The starting design is an 88-residue minibinder that lays its first and third helices against a largely helical surface of its target, a MarR family transcriptional regulator from Hyphomicrobiales. Nothing here has been measured: the structures and the effects of the edits are all computed predictions.

Target sequence: MRALSTRLAVQLRLDLTLHSILNVHMRDETPGSRLRQFGMMAVLIELAANGTPLTVSAVTTMTGMTRGAAELILESLEERGLIRHHWTRNSIGRGKARTYEFTV

Starting binder sequence: DDDKEFRIMFKAIFKAYLGAAKDAFKAVASSGNKKLLKEVKKAFKKLFKIFKRAEEIFKGGGSDDELLNVLIDVNKINRQFLRIQNNQ

Structure prediction before any mutation:
């Protein structure tokens, strides 16, 4: 697929993410929580552009946040339907890790 | 340290929008449509002004609500880039 398709995907993801966080409030979300959700989407876009699998470990390596904090934000994005996960085996085949993908 | 994490995330937001804007510029420039190219250049100027405003809010200890409002403005520019590309 050509670069045009990739460009449109990023633009659409940013638009849908912002629309979701502004118009669908989950629980007692704060403006800061909404900013971090939008920021996480941008982090995932950057990781994808670099060819990095979208995992919690990739996020924590890039951002320095804790796994727990990253998991909470990713879970919120998943509840919004902006991402979903599937399970992959780690490189030694002894465990499973969530790998995320964009829904759009 | 929450500020470091947030700065990295905010930088990623700027990078994503700027990348999309650069791709839109390249597509319009290659089309030869001078009118659309002028529109893209104007949108770029607005985008940089908005990013500068966001950085000033962040450095000045502005609220998360103010930053969310800036992102609304950035996304309006993103939608303008989408419309411009559809018209070429």

On binder helix 1, Met9, Ala12, Ile13 and Tyr17 cover a mostly nonpolar patch that includes target Leu14, Phe38, Gly39, Ala42 and Val43, while Lys15 forms a salt bridge with target Glu46. Helix 3 begins against target Pro31 and Leu35 and ends in polar contacts with target Arg7, Gln11 and Asp15. Each trial edits the binder and is compared with the baseline, the best design so far. Edits are carried forward only when they produce a new baseline.

Trial 1 makes the edit I13A, shortening an isoleucine that rests on target Phe38, Gly39 and Ala42. The variant scores far below the baseline. Ala13 reaches only Phe38, and a new contact between binder Phe10 and target Leu35 does not compensate. Glycine leaves a hollow on a helix surface, and the isoleucine probably fills the one at Gly39.

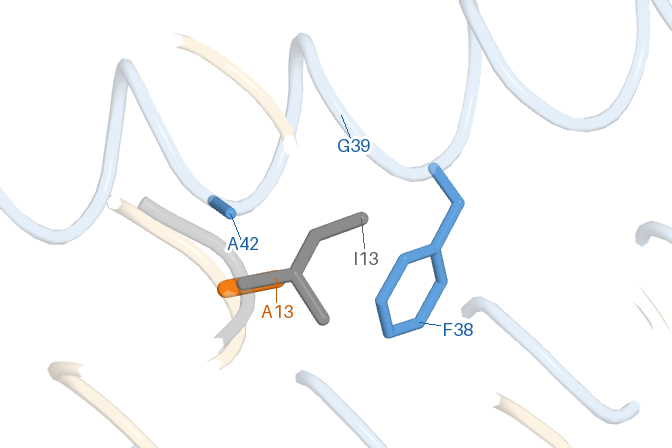
I13A, with the old side chain in gray, the new one in orange, and target Phe38, Gly39 and Ala42 in blue. Each close-up shows one of several predicted models, with close polar atoms joined by dashes; a bond that most other predictions lack is treated as absent in the text.

Trial 2 combines I8T, A16I, L68F and L71A. In the baseline, Ile8 touches target Thr63, Ala16 touches Leu14, Leu68 lies against Pro31, Arg34 and Leu35, and Leu71 meets Phe38. The combination ranks lower. Thr8 and Ile16 find new neighbors, but Phe68 leaves target Pro31 and Leu35 for Leu18, Ile21 and Leu22. Although Ala71 still touches target Phe38, binder Tyr17 no longer does. The new packing may be worth less than what it displaces.

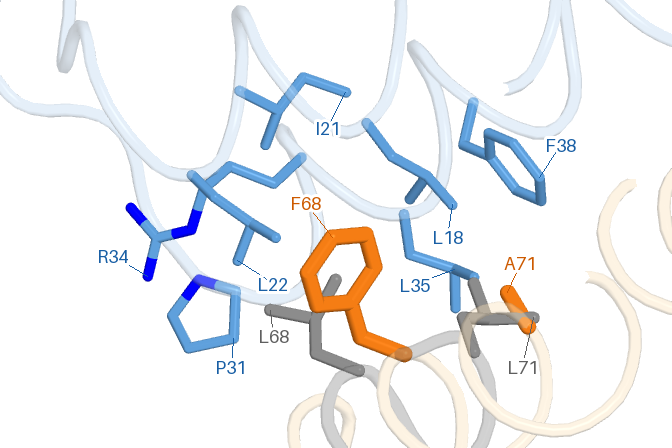
L68F and L71A near target Leu18, Leu22, Pro31, Leu35 and Phe38.

Trial 3 introduces A12P where alanine sits against target Ala42 and Val43. Predicted affinity decreases sharply. Pro12 touches the same residues, so the contacts do not explain the loss. The likely cause is the backbone: proline lacks the amide hydrogen needed for helical hydrogen bonding and tends to distort a helix.

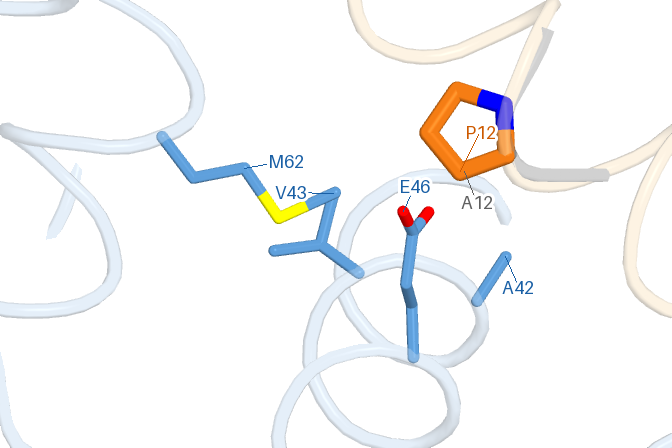
A12P beside target Ala42, Val43, Glu46 and Met62.

Trial 4 tests D23E, N78D and F81K. Asp23 lies against target Arg7, Asn78 hydrogen-bonds to both the side chain and the backbone of target Gln11, and Phe81 grazes that glutamine. The variant ranks far lower and cannot be placed on the target with confidence. Unlike asparagine, aspartate has no side-chain hydrogen bond donor, which may matter at Gln11, although the other edits could share the blame.

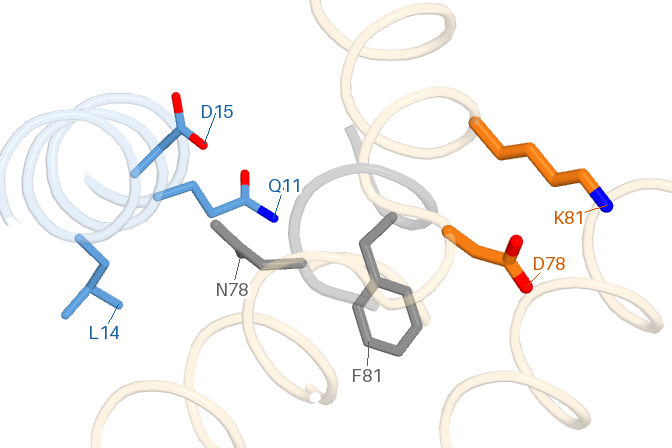
N78D and F81K, overlaid on the earlier design's pose, near target Gln11, Leu14 and Asp15.

Trial 5 brings together I8K, I13R, D23E and A24L. Ile8 contacts target Thr63, Ile13 covers the patch around Gly39, and Asp23 meets Arg7, which Ala24 only brushes. These edits are expected to hurt greatly. No reliable binding arrangement emerges, so new contacts cannot be assigned. A charge on the nonpolar patch is one plausible cause.

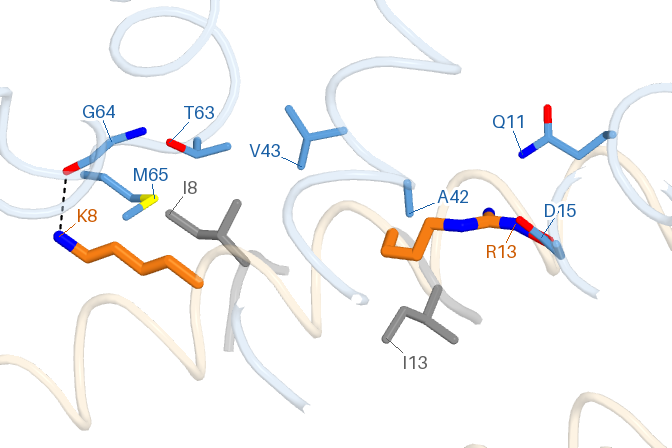
I13R and I8K, shown with target Gln11, Asp15, Ala42, Val43 and Thr63.

Trial 6 makes M9Y, I13L and L68I. Met9 nestles among target Arg36, Gly39, Met40 and Met65, Ile13 covers the adjoining patch, and Leu68 meets Pro31, Arg34 and Leu35. The result scores far below the baseline, and its position on the target is uncertain. All three side chains remain largely hydrophobic, which suggests that shape also matters at one or more of these sites.

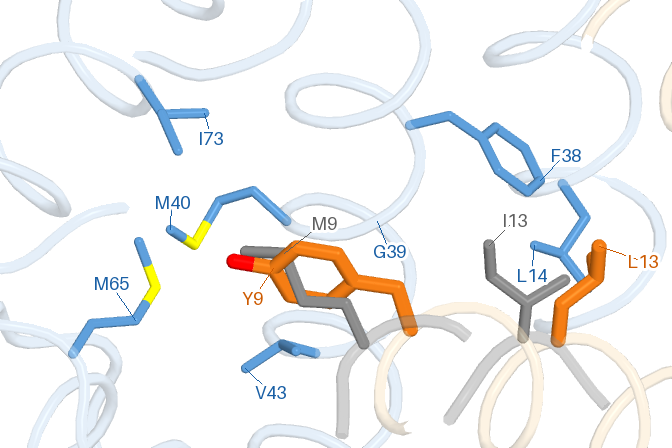
M9Y and I13L, shown with target Phe38, Gly39, Met40 and Met65.

Trial 7 applies A12F to the alanine facing target Ala42 and Val43. Predicted affinity increases, and this variant becomes the baseline. Phe12 keeps both neighbors and extends to target Glu46 and Met62, although binder Gln85 loses its hydrogen bond to target Arg7. The ring apparently covers surface that alanine leaves open, and unlike proline it preserves a normal helical backbone.

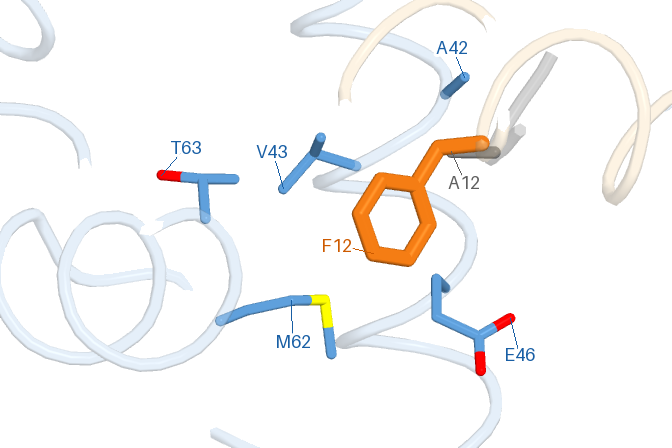
A12F beside target Ala42, Val43, Glu46 and Met62.

Trial 8 tests I13R alone, replacing the side chain that covers target Phe38, Gly39 and Ala42. The design ranks far lower, with no dependable placement on the target. Burying a long, charged side chain on this patch is probably too costly. This edit could therefore be enough to account for trial 5.

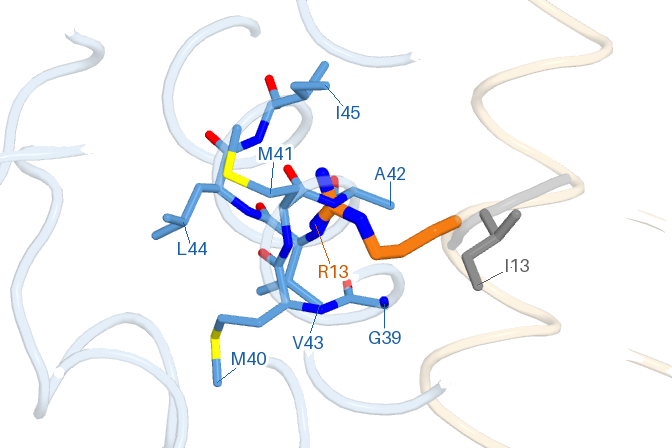
I13R, overlaid on the earlier design's pose, near target Gly39, Ala42 and Val43.

Trial 9 combines E5N, A27I and F81L at the margins of the interface. In the current baseline, Glu5 only skims target Met65, Ala27 has no consistent partner, and Phe81 grazes Gln11. The variant scores above the baseline and replaces it, carrying all three edits forward. Asn5 settles against target Met65, while Ile27 and Leu81 make only glancing contact with Arg7 and Gln11, respectively. Closer packing at position 5 may contribute, but no edit is tested separately.

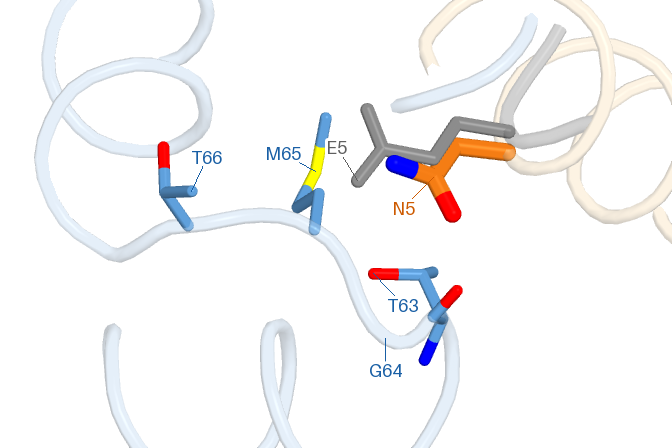
E5N near target Thr63, Gly64, Met65 and Thr66.

Trial 10 introduces F6L, N33D, N75G and L81S. Phe6 rests on target Leu35 and Arg36, and Asn33 lies in a loop with no lasting target contact. Asn75 hydrogen-bonds to target Asp15 and touches Leu18, while Leu81 brushes Gln11. The set is expected to help, and all four edits enter the baseline. Leu6 keeps the same neighbors, Ser81 gains a hydrogen bond to Gln11, and Gly75 gives up the one to Asp15. Elsewhere, the backbone of binder Asp2 hydrogen-bonds to target Arg36, binder Phe10 and Leu82 gain contacts, and Ala16 loosens against target Leu14. The gains seem to outweigh the losses, though the credit cannot be divided among the edits.

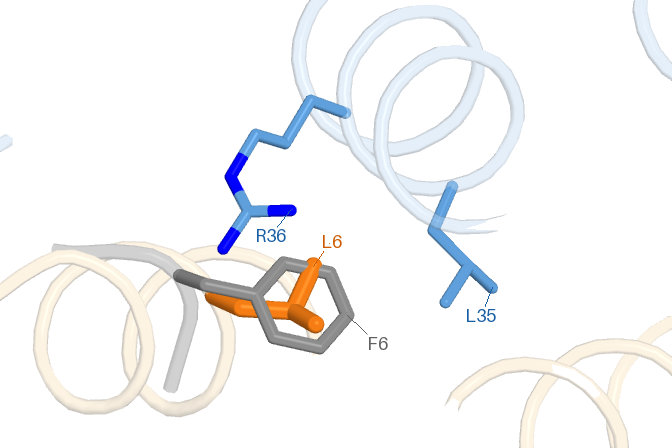
F6L beside target Leu35 and Arg36.

Trial 11 makes M9G, removing the side chain lodged among target Arg36, Gly39, Met40 and Met65. Predicted affinity decreases. Gly9 retains only a faint contact with Gly39, and the hydrogen bond from binder Asp2 to Arg36 disappears. The edit probably leaves a cavity, and glycine may also loosen the helix.

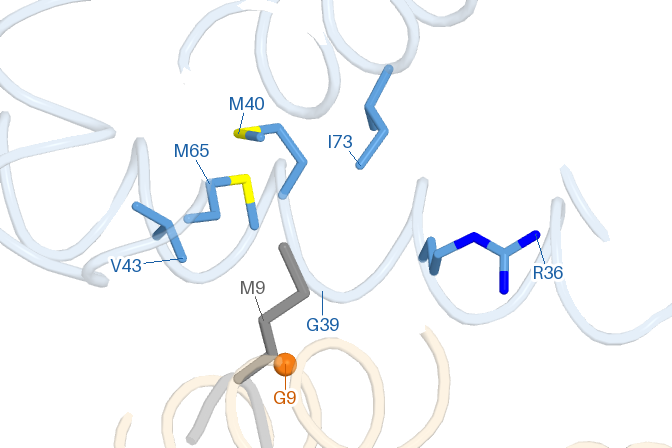
M9G among target Arg36, Gly39, Met40 and Met65.

Trial 12 tests K15R, A16L and I72R. Lys15 lies along target Glu46 and pairs with its charge, Ala16 lightly touches Val10, Leu14 and Ile45, and Ile72 meets Leu22. The variant ranks lower. Arg15 keeps the salt bridge but loses the packing, Leu16 presses against target Leu14, Ala42 and Ile45, and Arg72 stays on Leu22. A charge beside that leucine may be unfavorable, or position 16 may be crowded, which would also fit trial 2.

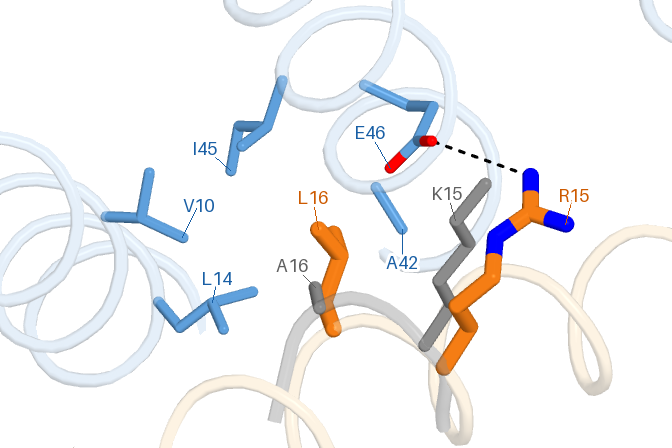
A16L and K15R near target Leu14, Ala42, Ile45 and Glu46.

Trial 13 repeats I13A on the current baseline, where Ile13 still spans target Phe38, Gly39 and Ala42. The edit is expected to hurt severely. As in trial 1, alanine holds on to Phe38 alone. The edits adopted since then, including the neighboring Phe12, apparently cannot substitute for the isoleucine's packing.

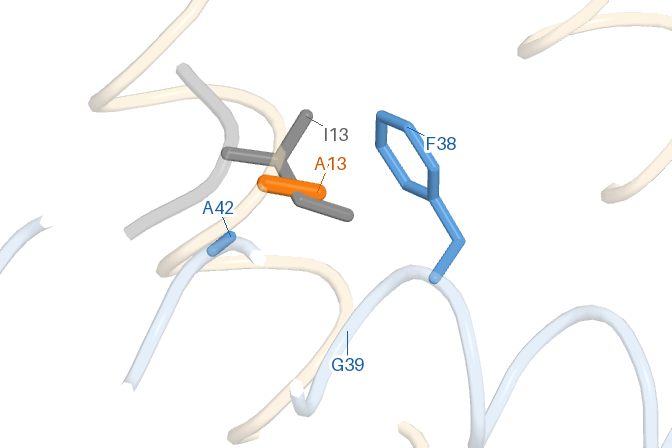
I13A against target Phe38, Gly39 and Ala42.

Trial 14 alters helix 3 with L68V, L71T and R79L. The two leucines together cover target Pro31, Leu35 and Phe38, and Arg79 forms a salt bridge with target Asp15. Predicted affinity decreases steeply, and the modelled complex is too uncertain to read. Valine and threonine are shorter than leucine and less suited to helices, and leucine cannot form a salt bridge, so any of the three edits could contribute.

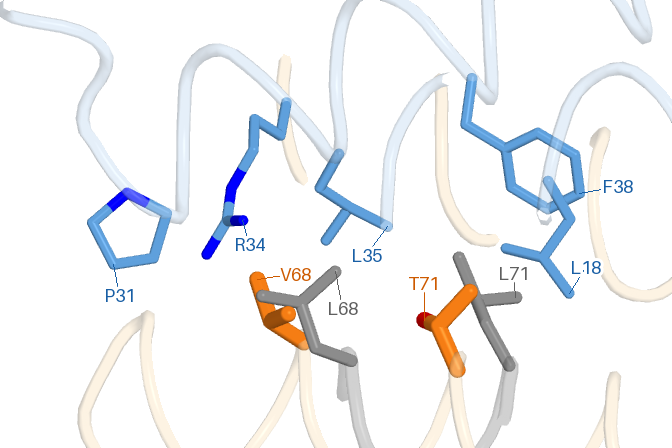
L71T and L68V, shown with target Pro31, Arg34, Leu35 and Phe38.

Trial 15 combines Y17L, D64W, G75M and N78D. Tyr17 contacts target Leu14 and Phe38, while Asp64 sits against Pro31, Gly32 and Leu35 and hydrogen-bonds to the Gly32 backbone. Gly75 skims target Leu18, and Asn78 hydrogen-bonds to Gln11. The design scores far below the baseline. Leu17 has no stable contact, and both Trp64 and Asp78 lose their positions' hydrogen bonds to the target backbone. These losses probably outweigh the added packing of Met75 and a salt bridge from Asp78 to target Arg7.

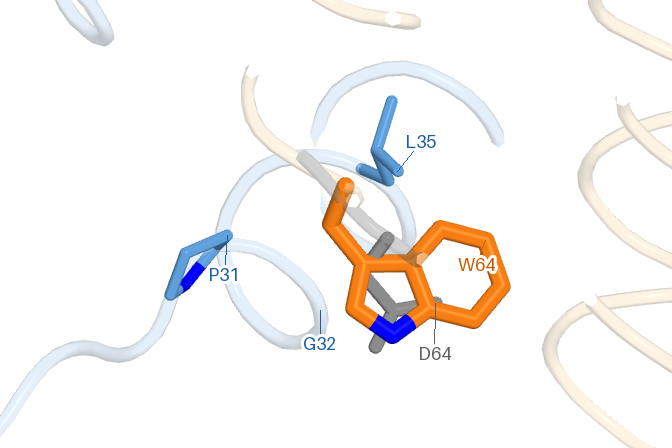
D64W beside target Pro31, Gly32 and Leu35.

Trial 16 makes L6Y, D23W and D64M. Leu6 touches target Leu35 and Arg36, Asp23 touches Arg7, and Asp64 holds the Gly32 backbone. The variant ranks much lower. Both new aromatic side chains broaden their contacts, but Met64 lacks the hydrogen bond to Gly32, binder Asp2 loses its bond to Arg36, and Ile13 slips off target Ala42. Bulk at the edges may disturb the fit at the center.

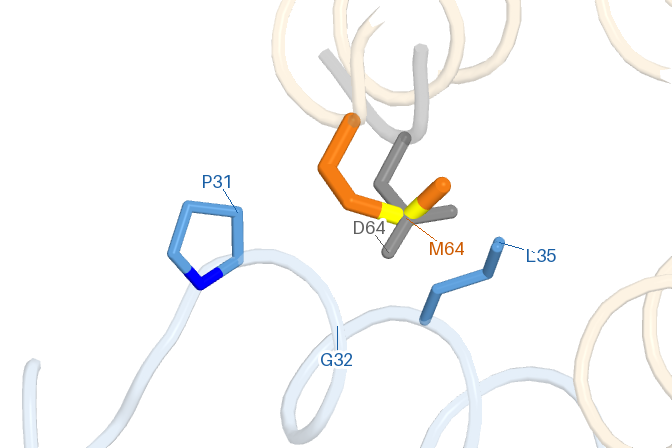
D64M beside target Pro31, Gly32 and Leu35.

Trial 17 introduces A20L where alanine touches target Gln11. Predicted affinity is essentially unchanged, so the baseline keeps Ala20. Leucine also reaches target Arg7 and Val10, but binder Ser81 loses its hydrogen bond to Gln11, and Asn78 loses both its packing there and its bond to the backbone. The new nonpolar contact seems roughly to offset what it displaces.

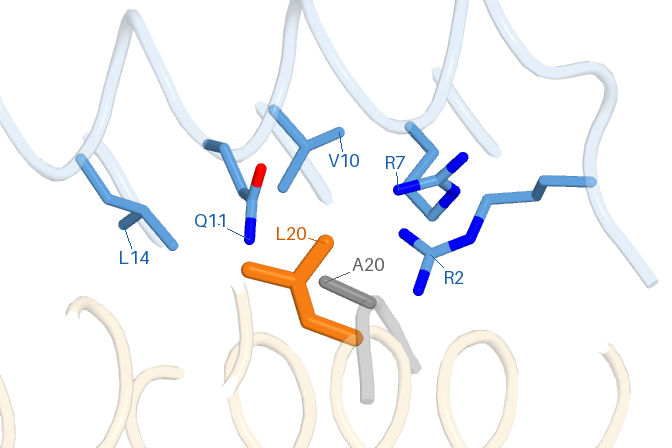
A20L near target Arg7, Val10 and Gln11.

Trial 18 tests F12R, L68F, L71I and R79L. Phe12 covers target Ala42, Val43, Glu46 and Met62, the leucines cover Pro31, Leu35 and Phe38, and Arg79 pairs with Asp15. The combination is expected to hurt badly, and it yields no trustworthy binding geometry. Arginine may suit the mostly nonpolar site of Phe12 poorly despite the nearby glutamate, but the helix 3 edits are also plausible causes.

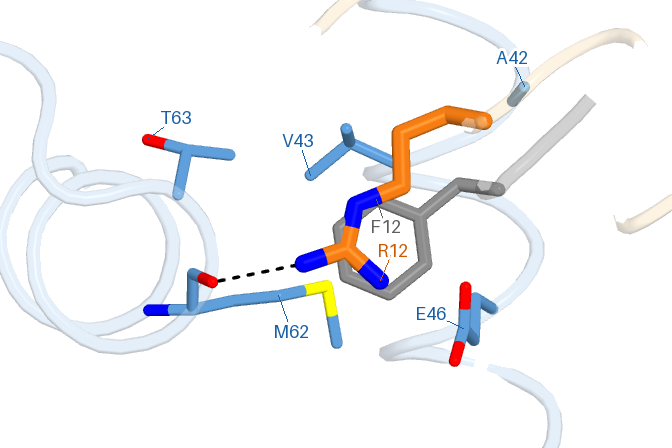
F12R, shown with target Ala42, Val43, Glu46 and Met62.

Trial 19 combines Y17I, R79L and Q88L. Tyr17 spans target Leu14 and Phe38, Arg79 pairs with Asp15, and the terminal Gln88 has no regular partner. The variant scores far below the baseline. Ile17 keeps Leu14 but misses Phe38, Leu79 hardly reaches Asp15, and Leu88 remains unengaged. The lost aromatic packing, the lost salt bridge or both are the likely cause.

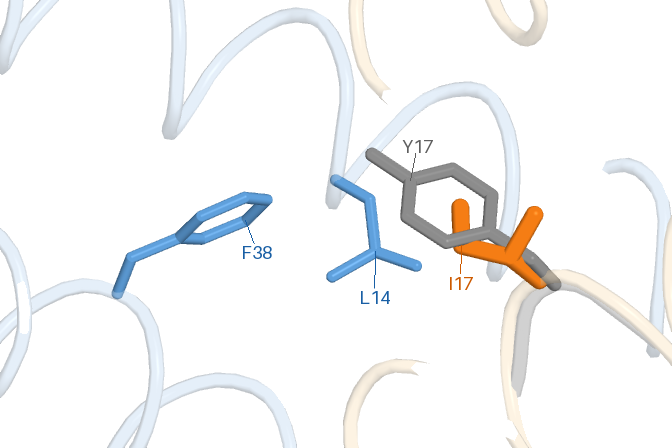
Y17I beside target Leu14 and Phe38.

The best design overall is the one from trial 10, which carries E5N, F6L, A12F, A27I, N33D, N75G and F81S relative to the start. It ranks far higher than the starting design, and its interface is predicted with confidence.

Final binder sequence: DDDKNLRIMFKFIFKAYLGAAKDAFKIVASSGDKKLLKEVKKAFKKLFKIFKRAEEIFKGGGSDDELLNVLIDVGKINRQSLRIQNNQ

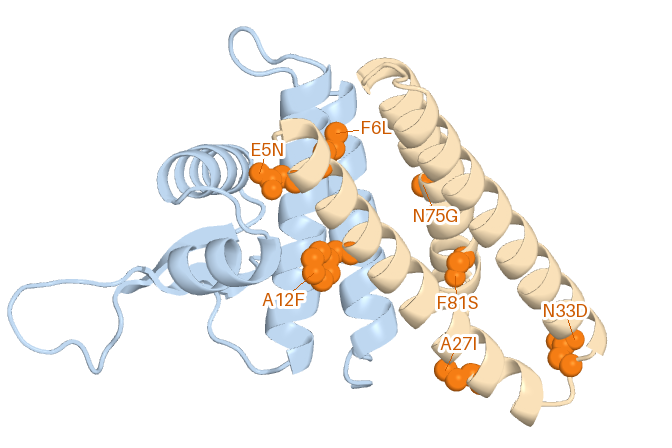
The final complex, with the target in pale blue, the binder in pale orange, and side chains that differ from the start as orange spheres.

Against this target, the predictions favor a closely fitted hydrophobic face on binder helix 1. Single edits give the clearest evidence: methionine at position 9 reaching target Met40 and Met65, phenylalanine at 12 reaching Val43 and Met62, and isoleucine at 13 covering Phe38, Gly39 and Ala42. They disfavor stripping the side chain back at 9 or 13, placing arginine at 13, or putting proline at 12.

Around this core, the evidence comes mostly from combined edits and is less specific. It favors keeping an aromatic Tyr17 on target Leu14 and Phe38, and leucines at 68 and 71 over Pro31, Leu35 and Phe38. It also favors matched polar partners: binder Asp64 with the backbone of target Gly32, Asn78 and Ser81 with Gln11, Arg79 with Asp15, and Lys15 with Glu46. Larger side chains at 16, 20 and 23 bring no predicted gain in the variants tried, so added bulk looks most promising where it covers open surface and leaves the core packing and these polar pairs in place.